A minibinder against an EthD domain-containing protein

The surface this binder covers is mostly helical: a patch of prolines and other nonpolar side chains, edged by glutamates and a lysine. It belongs to an EthD domain-containing protein from Fonsecaea. Nothing here is measured in a lab; structures and outcomes alike are computer predictions.

Target sequence: MALVRRKASMTPEEYSRHWREVHAPIVSPWLAKHGVLKYRQVHINPDSNKIMNGNAHGGNAHGGTLKVIDKDLGFDGILEVQVPSWESFRKALEDPYYVEVVRPDEQKFFDEKQIVWSLGSDYTGVDGGKALVGVEV

Starting binder, 63 residues: SRRIARNERAVEAFQDVMDRIIRKLNRPGVSEKRRKKLLDMLEIAQAGKEVYERRIERLKRQQ

A model of the two together, with the target as the first chain:
Amino acid sequence: MALVRRKASMTPEEYSRHWREVHAPIVSPWLAKHGVLKYRQVHINPDSNKIMNGNAHGGNAHGGTLKVIDKDLGFDGILEVQVPSWESFRKALEDPYYVEVVRPDEQKFFDEKQIVWSLGSDYTGVDGGKALVGVEV
Amino acid sequence: SRRIARNERAVEAFQDVMDRIIRKLNRPGVSEKRRKKLLDMLEIAQAGKEVYERRIERLKRQQ
Repeated sequence: MALVRRKASMTPEEYSRHWREVHAPIVSPWLAKHGVLKYRQVHINPDSNKIMNGNAHGGNAHGGTLKVIDKDLGFDGILEVQVPSWESFRKALEDPYYVEVVRPDEQKFFDEKQIVWSLGSDYTGVDGGKALVGVEV
Repeated sequence: SRRIARNERAVEAFQDVMDRIIRKLNRPGVSEKRRKKLLDMLEIAQAGKEVYERRIERLKRQQ
């Protein structure tokens, strides 16, 4: 998965529209070619970032005054890609389609210098409003 | 109609990708190895475009 920020030249609305309606289509056949199990985009509201982080980090002990954090530490999105293996992921990034089609389009709306990649596994406890764990042991 | 317009934007995105690849194929001095890579990329984009074209056709029939 990756934490991403929009390019400074784009509004949040322009960024989200491009990612959903232009980028997602053109990357999907490449992702499918490499056996990607899930491709998810989280579009983060910038006002929610300021409210959430202000409450969590600048929160008031008493008196109810909220401080906004001077430094913008929020992200505009989360890119999640679930792959069958590390090797499959590496091969996807070596594909000429990634290098010559996907990456140039990413440069139109992502701030590449602020992308934070993380590799891990997921665990789903509830899906579709149904508990998947701890129901019957 | 909004669903149709969204899918039409996807078709345009694929067409722009394909047009760029075709311009690269038409450059002088393209090696056989480079040509094969470009043709493989074009096939990926064309397959993607056709998915969205079929979706547009289906959506128009439902209206």

The binder's first helix lies along target Glu21, Val22, Pro25 and Ile26 and reaches Val101, while its second covers target Pro29, Lys33, Pro96, Tyr97 and Glu100. Every mutation is in the binder, and each trial is built on and compared with the best design so far, which we call the reference.

1. So here's the deal with p.Val17Leu: it is predicted to bind far worse. Binder Val17 rests against target Ile26 and Val101; leucine keeps Val101 but trades Ile26 for Tyr97. The longer side chain probably fits this niche poorly, so valine stays.

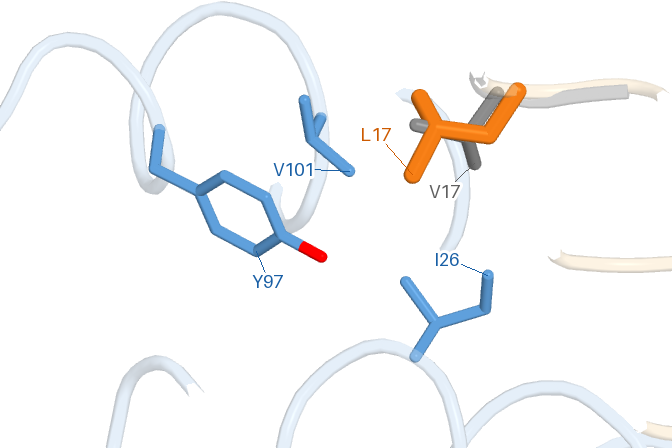
Close-up of p.Val17Leu with target Ile26, Tyr97 and Val101, showing the old side chain in gray, the new in orange and target residues in blue. The close-ups each come from a single predicted structure, whose polar contacts are dashed; the text goes by what most predictions agree on, which may be fewer bonds.

2. Assuming the binder acquires p.Phe14Asn, we expect a more stable complex. The phenylalanine covers target Pro25, Ile26 and Pro29. Asparagine keeps Ile26 and hydrogen-bonds to the Pro25 backbone, while binder Ile44 gains target Trp30. A small polar group may let the helices settle closer. This becomes the reference.

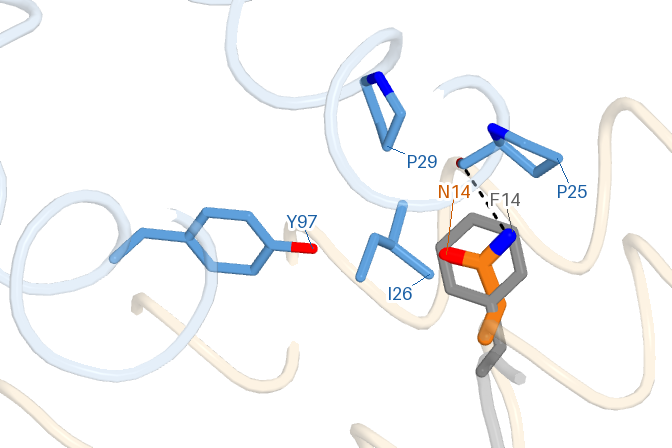
p.Phe14Asn with target Pro25, Ile26, Pro29 and Tyr97.

3. The binder bearing p.Arg2Ala/p.Asn26Asp/p.Val51Ala performs about like the reference in prediction. None of these positions keeps up a contact with the target, before or after, which probably explains the indifference. We leave them as they were.

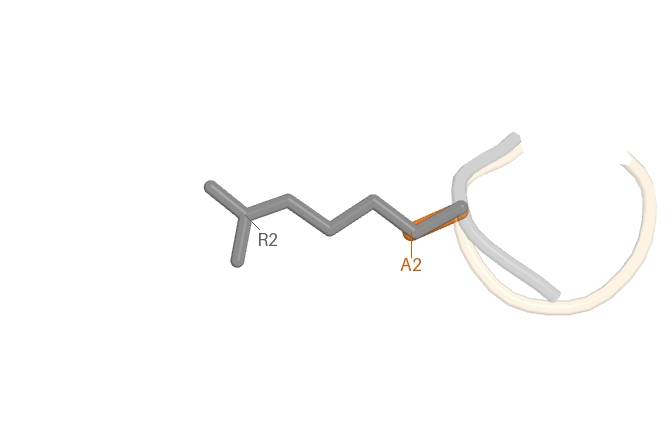
p.Arg2Ala, with no target residue near enough to draw.

4. In the presence of p.Arg20Pro/p.Lys37Asp/p.Asp40Ser, predicted binding is enhanced. Binder Ser40 makes a new hydrogen bond to target Lys33, Asp37 keeps the old lysine's contact with target Pro96, and position 20 stays off the interface. Binder Lys24 loses its salt bridge to target Glu100. The hydrogen bond may help, though we cannot separate the three mutations. All enter the reference.

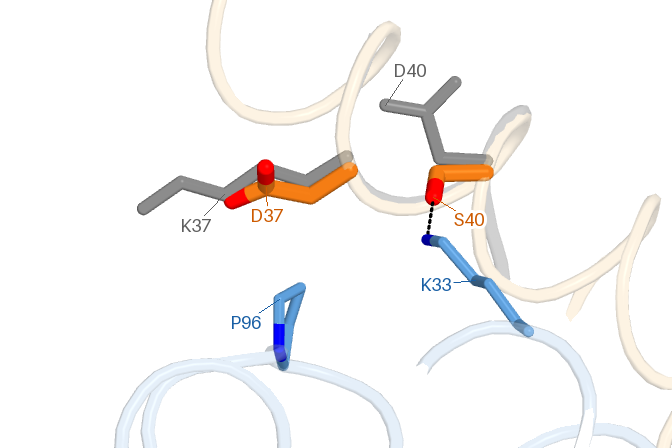
p.Lys37Asp and p.Asp40Ser with target Lys33 and Pro96.

5. For p.Arg6His/p.Arg34Asn/p.Asp37Gln, the computed binding call is weaker. Binder His6 touches target Arg20 and Glu21, where arginine only grazes Glu21, and Gln37 still meets target Pro96. But binder Asn34 cannot make arginine's salt bridge to target Glu100, a plausible cost. The reference stands.

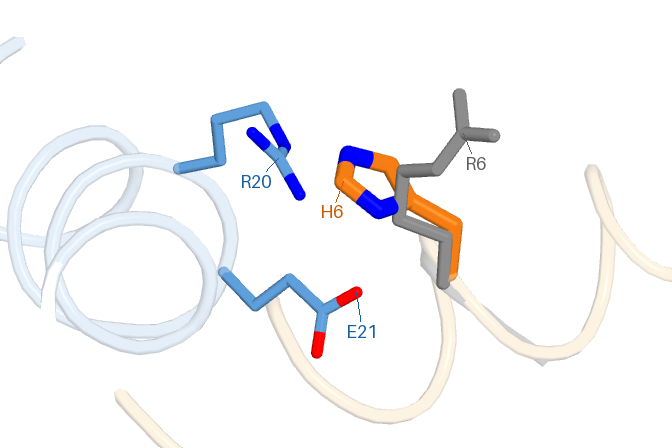
p.Arg6His with target Arg20 and Glu21.

6. Here's the deal with p.Asp37Glu: it is predicted to bind about the same. Either acid leans on target Pro96, and the longer one brings its negative charge near target Glu100 with no evident penalty. We keep aspartate.

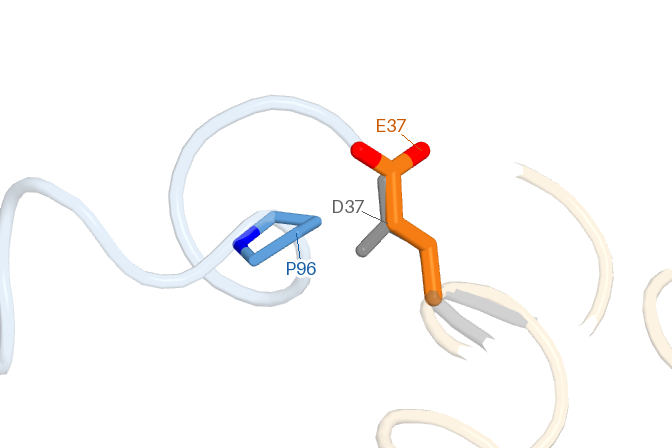
p.Asp37Glu with target Pro96.

7. Assuming the binder acquires p.Ala13Trp/p.Lys24Asn/p.Met41Ile, we expect a far less stable complex. The variant has no reliable placement, so we can read only the old contacts: binder Ala13 against target Val22, Lys24 brushing target Glu100, and Met41 across target Pro96, Tyr97 and Glu100. Tryptophan's bulk or isoleucine's branching could spoil that fit. We discard the set.

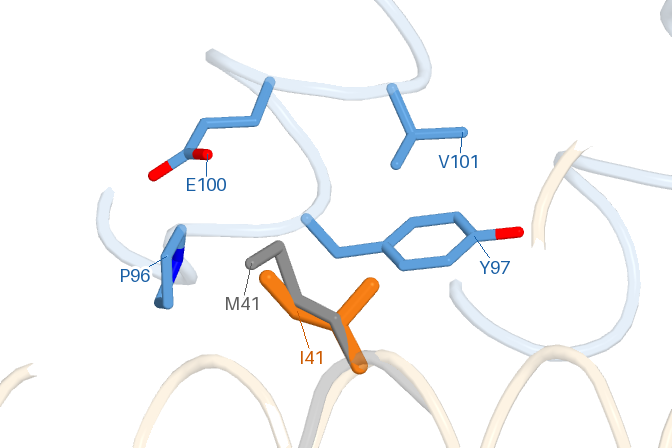
p.Met41Ile laid onto the reference pose, with target Pro96, Tyr97, Glu100 and Val101.

8. The binder bearing p.Ala10Pro/p.Ala13Leu/p.Val17Ala falls far below the reference in prediction. Binder Pro10 stays on target Pro25, and Leu13 adds Pro25 to its Val22 contact, but Ala17 loses target Ile26 and hardly reaches Val101. Binder Arg9 also loses its salt bridge to target Glu21. An underfilled niche or a proline-strained helix could be responsible, and nothing carries forward.

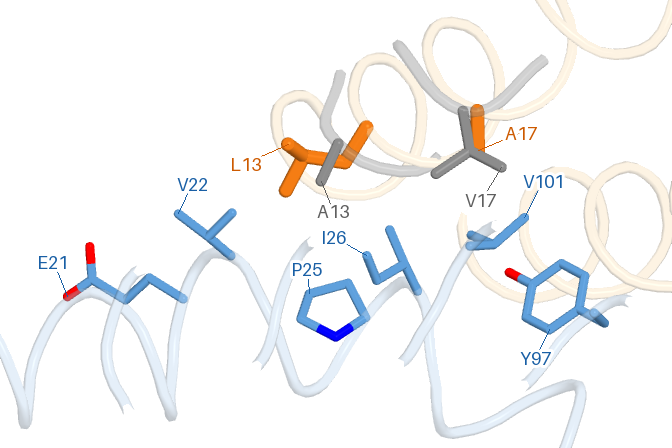
p.Ala13Leu and p.Val17Ala with target Val22, Pro25, Ile26 and Val101.

9. In the presence of p.Arg9Phe/p.Met41Phe/p.Tyr52Lys, predicted binding is greatly diminished, and the binder's position is uncertain. The set removes binder Arg9's charge pairing with target Glu21, stiffens the side chain lying over target Pro96 and Tyr97, and takes an aromatic ring off target Pro25. Any of these might matter, and we keep none.

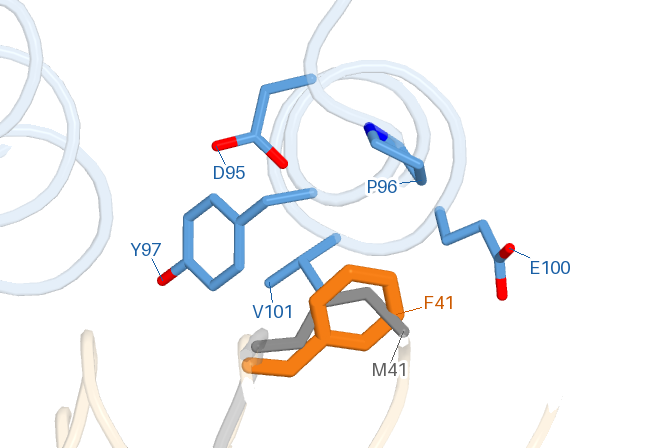
p.Met41Phe with target Asp95, Pro96, Tyr97, Glu100 and Val101.

10. For p.Ala10Lys, the computed binding call is essentially unchanged. Lysine keeps alanine's contact with target Pro25 and adds Glu21. There seems to be room here, but no reward for this extra reach, so alanine stays.

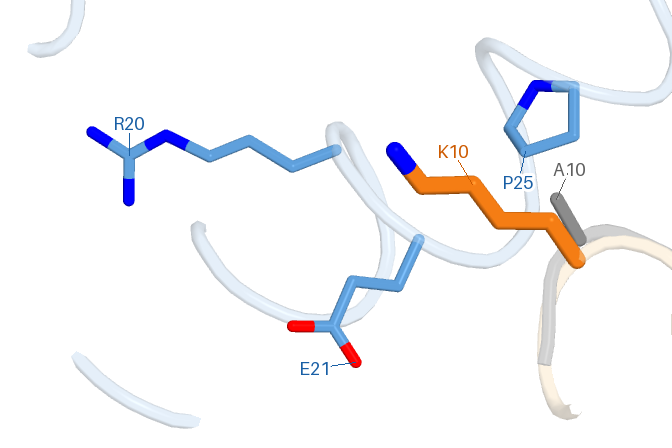
p.Ala10Lys with target Arg20, Glu21 and Pro25.

11. Now p.Met41Lys: this one is predicted to bind far worse. Lysine touches the same target residues as methionine, Pro96, Tyr97 and Glu100, and even adds a salt bridge to Glu100. Why the loss? Probably because pulling a charge out of water into a largely nonpolar site costs more than the bridge repays. Methionine stays.

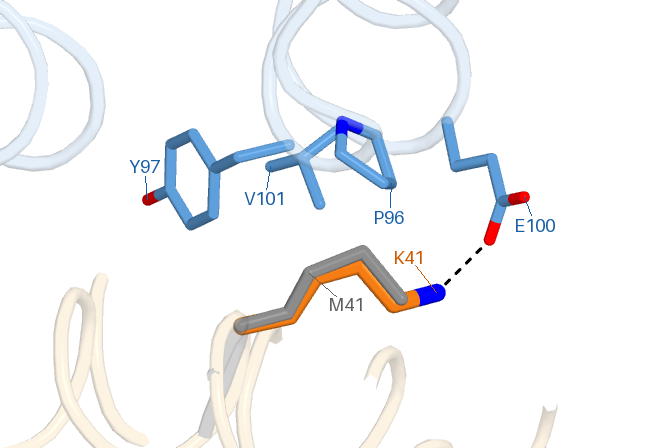
p.Met41Lys with target Pro96, Tyr97, Glu100 and Val101.

12. Assuming the binder acquires p.Arg6Lys/p.Arg9Asn/p.Ser40Lys, we expect a less stable complex. Binder position 6 still skims target Glu21, while position 9 exchanges its salt bridge to that glutamate for a hydrogen bond. Binder Lys40 loses serine's hydrogen bond to target Lys33, and might repel it. We keep the reference.

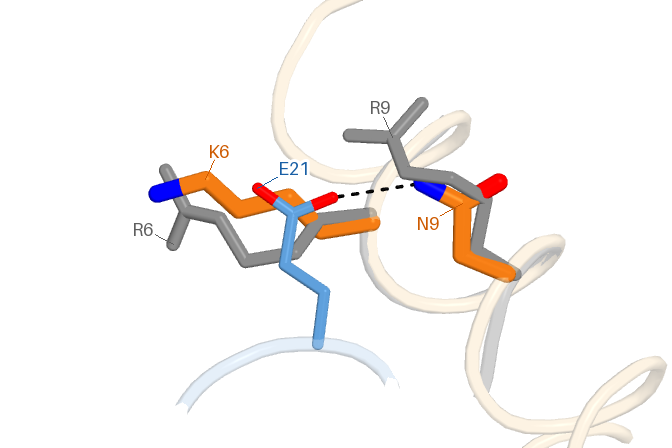
p.Arg9Asn and p.Arg6Lys with target Glu21.

13. The binder bearing p.Arg6Asn/p.Ala10Leu/p.Met41Ala badly underperforms the reference in prediction. Binder Asn6 leaves the interface, Leu10 stays on target Pro25, and Ala41 no longer reaches target Pro96. Binder Ser40 and Ile44 lose target Lys33 and Pro29, respectively, though binder Lys24 and Leu38 pick up target Glu100. Shortening methionine may unseat the second helix. We set this aside.

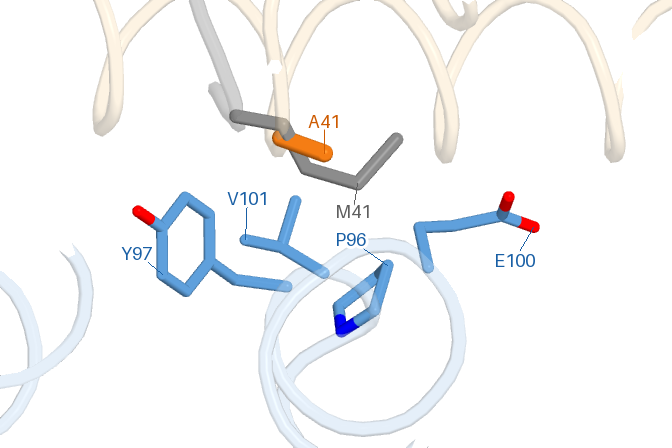
p.Met41Ala with target Pro96, Tyr97, Glu100 and Val101.

14. In the presence of p.Val17Ala/p.Arg34Met/p.Asp37Tyr, predicted binding drops sharply. Binder Ala17 only brushes target Ile26 and Val101, and Tyr37 keeps target Pro96. Binder Met34 gives up the salt bridge to target Glu100, although binder Lys24 forms one instead. Thinner packing at position 17 is again a suspect. The reference holds.

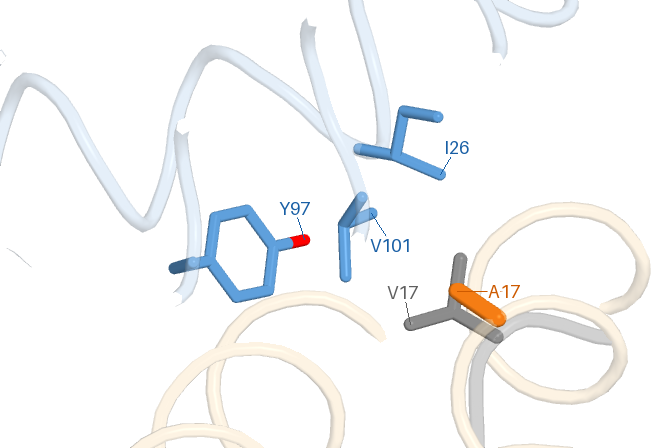
p.Val17Ala with target Ile26, Tyr97 and Val101.

15. For p.Val17Ala/p.Lys24Asn/p.Arg34Val, the computed binding call is much weaker, with no dependable docked structure. Besides shrinking binder Val17, this removes both positive binder side chains that have paired with target Glu100, so presumably neither can cover for the other. We move on without it.

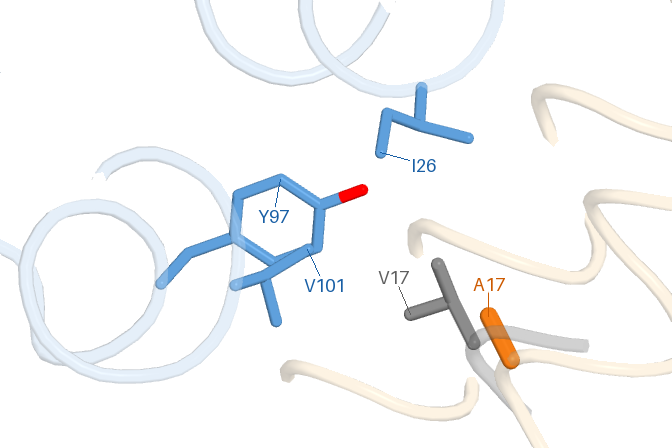
p.Val17Ala laid onto the reference pose, with target Ile26, Tyr97 and Val101.

16. And the deal with p.Arg6Lys: it is predicted to bind about the same. Both side chains make only glancing contact with target Glu21, and we keep arginine. This suggests that the loss in trial 12 comes from binder position 9, position 40, or both.

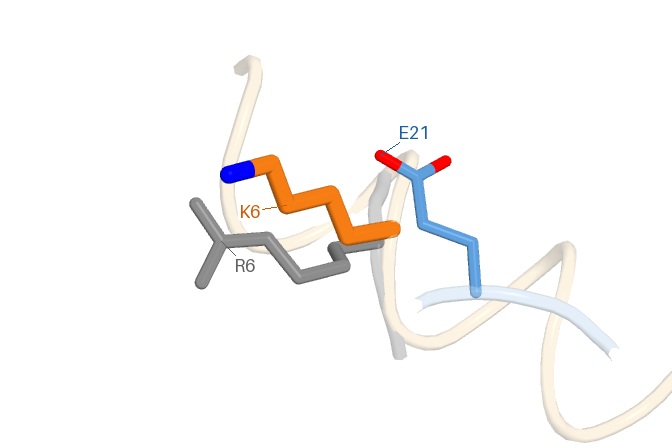
p.Arg6Lys with target Glu21.

17. Assuming the binder acquires p.Ala10Trp/p.Asp37Ile/p.Tyr52Met, we expect a less stable complex. All three keep their target prolines, Pro25 for positions 10 and 52 and Pro96 for 37, and tryptophan adds target Glu21. Yet binder Ala13 slides from target Val22 to Pro25, and Ser40's hydrogen bond to target Lys33 disappears, hinting at a shifted fit. The reference remains.

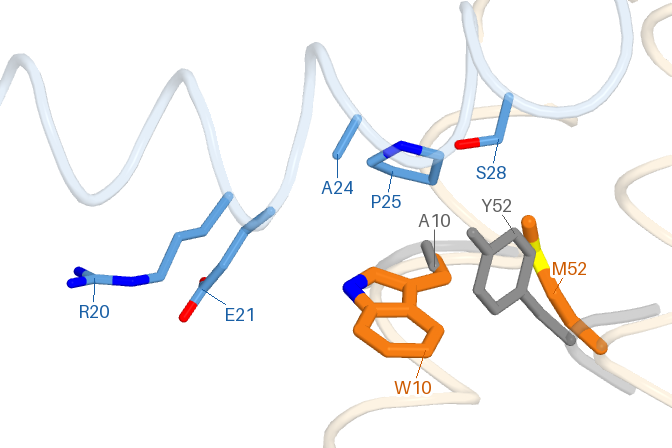
p.Ala10Trp and p.Tyr52Met with target Glu21, Ala24, Pro25 and Ser28.

18. The binder bearing p.Asn14Asp/p.Arg34Lys/p.Ala45Gly trails the reference by far in prediction, and cannot be placed with confidence. Aspartate lacks the amide hydrogens binder Asn14 can offer the target's Pro25 backbone. Lysine shortens the reach toward target Glu100, and glycine may loosen the helix where binder Ala45 grazes target Tyr97. These are only candidate causes, and we drop the set.

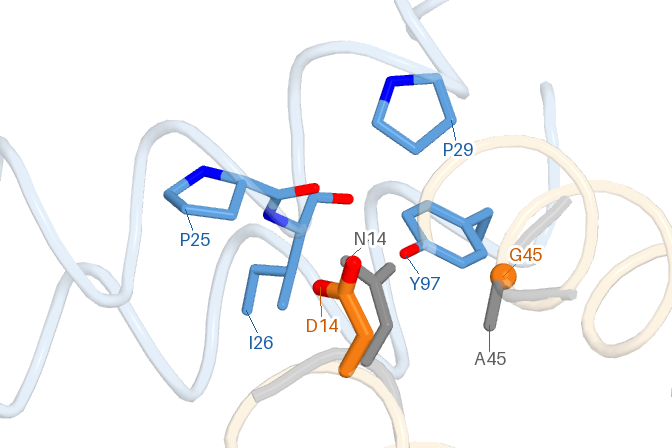
p.Asn14Asp and p.Ala45Gly laid onto the reference pose, with target Pro25, Ile26, Pro29 and Tyr97.

19. In the presence of p.Ala10Gln/p.Lys24Asp/p.Ile44His, predicted binding is greatly diminished, again without a trustworthy arrangement. Binder Ile44 nestles among target Pro29, Trp30, Lys33 and Tyr97, where a polar ring probably sits poorly. Binder Asp24 could repel target Glu100, while position 10, beside target Pro25, has already tolerated a long side chain. None is kept.

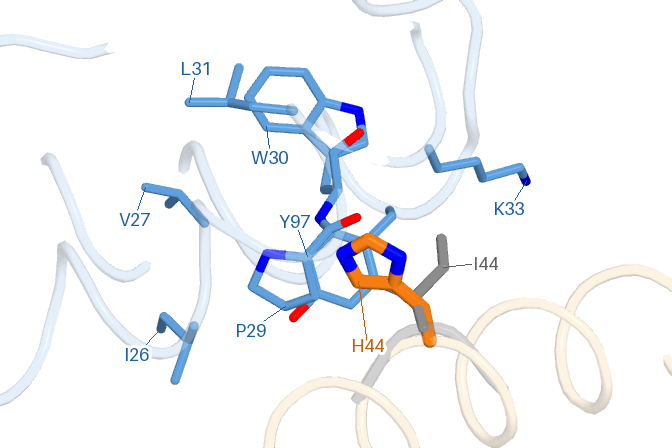
p.Ile44His laid onto the reference pose, with target Pro29, Trp30, Lys33 and Tyr97.

The best design overall comes from trial 4 and carries p.Phe14Asn/p.Arg20Pro/p.Lys37Asp/p.Asp40Ser. It is predicted to bind far better than the start, with a confidently modelled interface.

Final binder: SRRIARNERAVEANQDVMDPIIRKLNRPGVSEKRRKDLLSMLEIAQAGKEVYERRIERLKRQQ

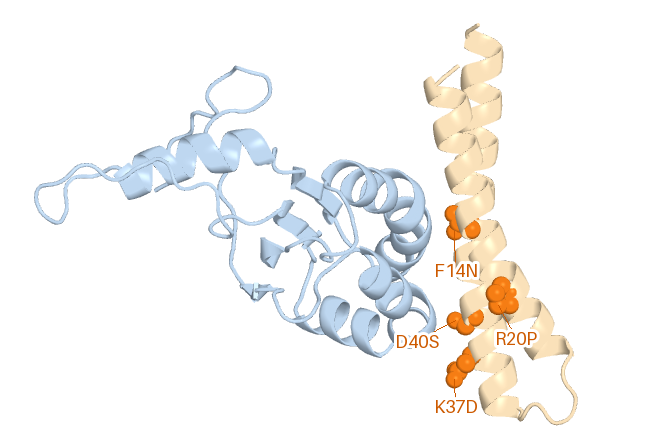
The final complex, target in pale blue and binder in pale orange, with side chains that differ from the start as orange spheres.

So what does this target want? The predictions favor a closely fitted nonpolar center: binder Val17 against target Ile26 and Val101, Met41 across target Pro96, Tyr97 and Glu100, and Ile44 by target Pro29 and Trp30. At binder position 14, they prefer asparagine, bonding to the target's Pro25 backbone, over phenylalanine.

Around that center, they favor binder Arg9 and Arg34 pairing with target Glu21 and Glu100, Ser40 bonding to target Lys33, a small Ala13 at target Val22, and Tyr52 on target Pro25. These preferences, like that for Ile44, rest on grouped mutations and are less certain. Binder positions 6, 10 and 37 each tolerate a substitution without gain.

Above all, the predictions argue against leucine at binder position 17 and lysine at 41, even with its extra salt bridge. More tentatively, they warn against shrinking either residue or stripping the positive charges facing the target's glutamates.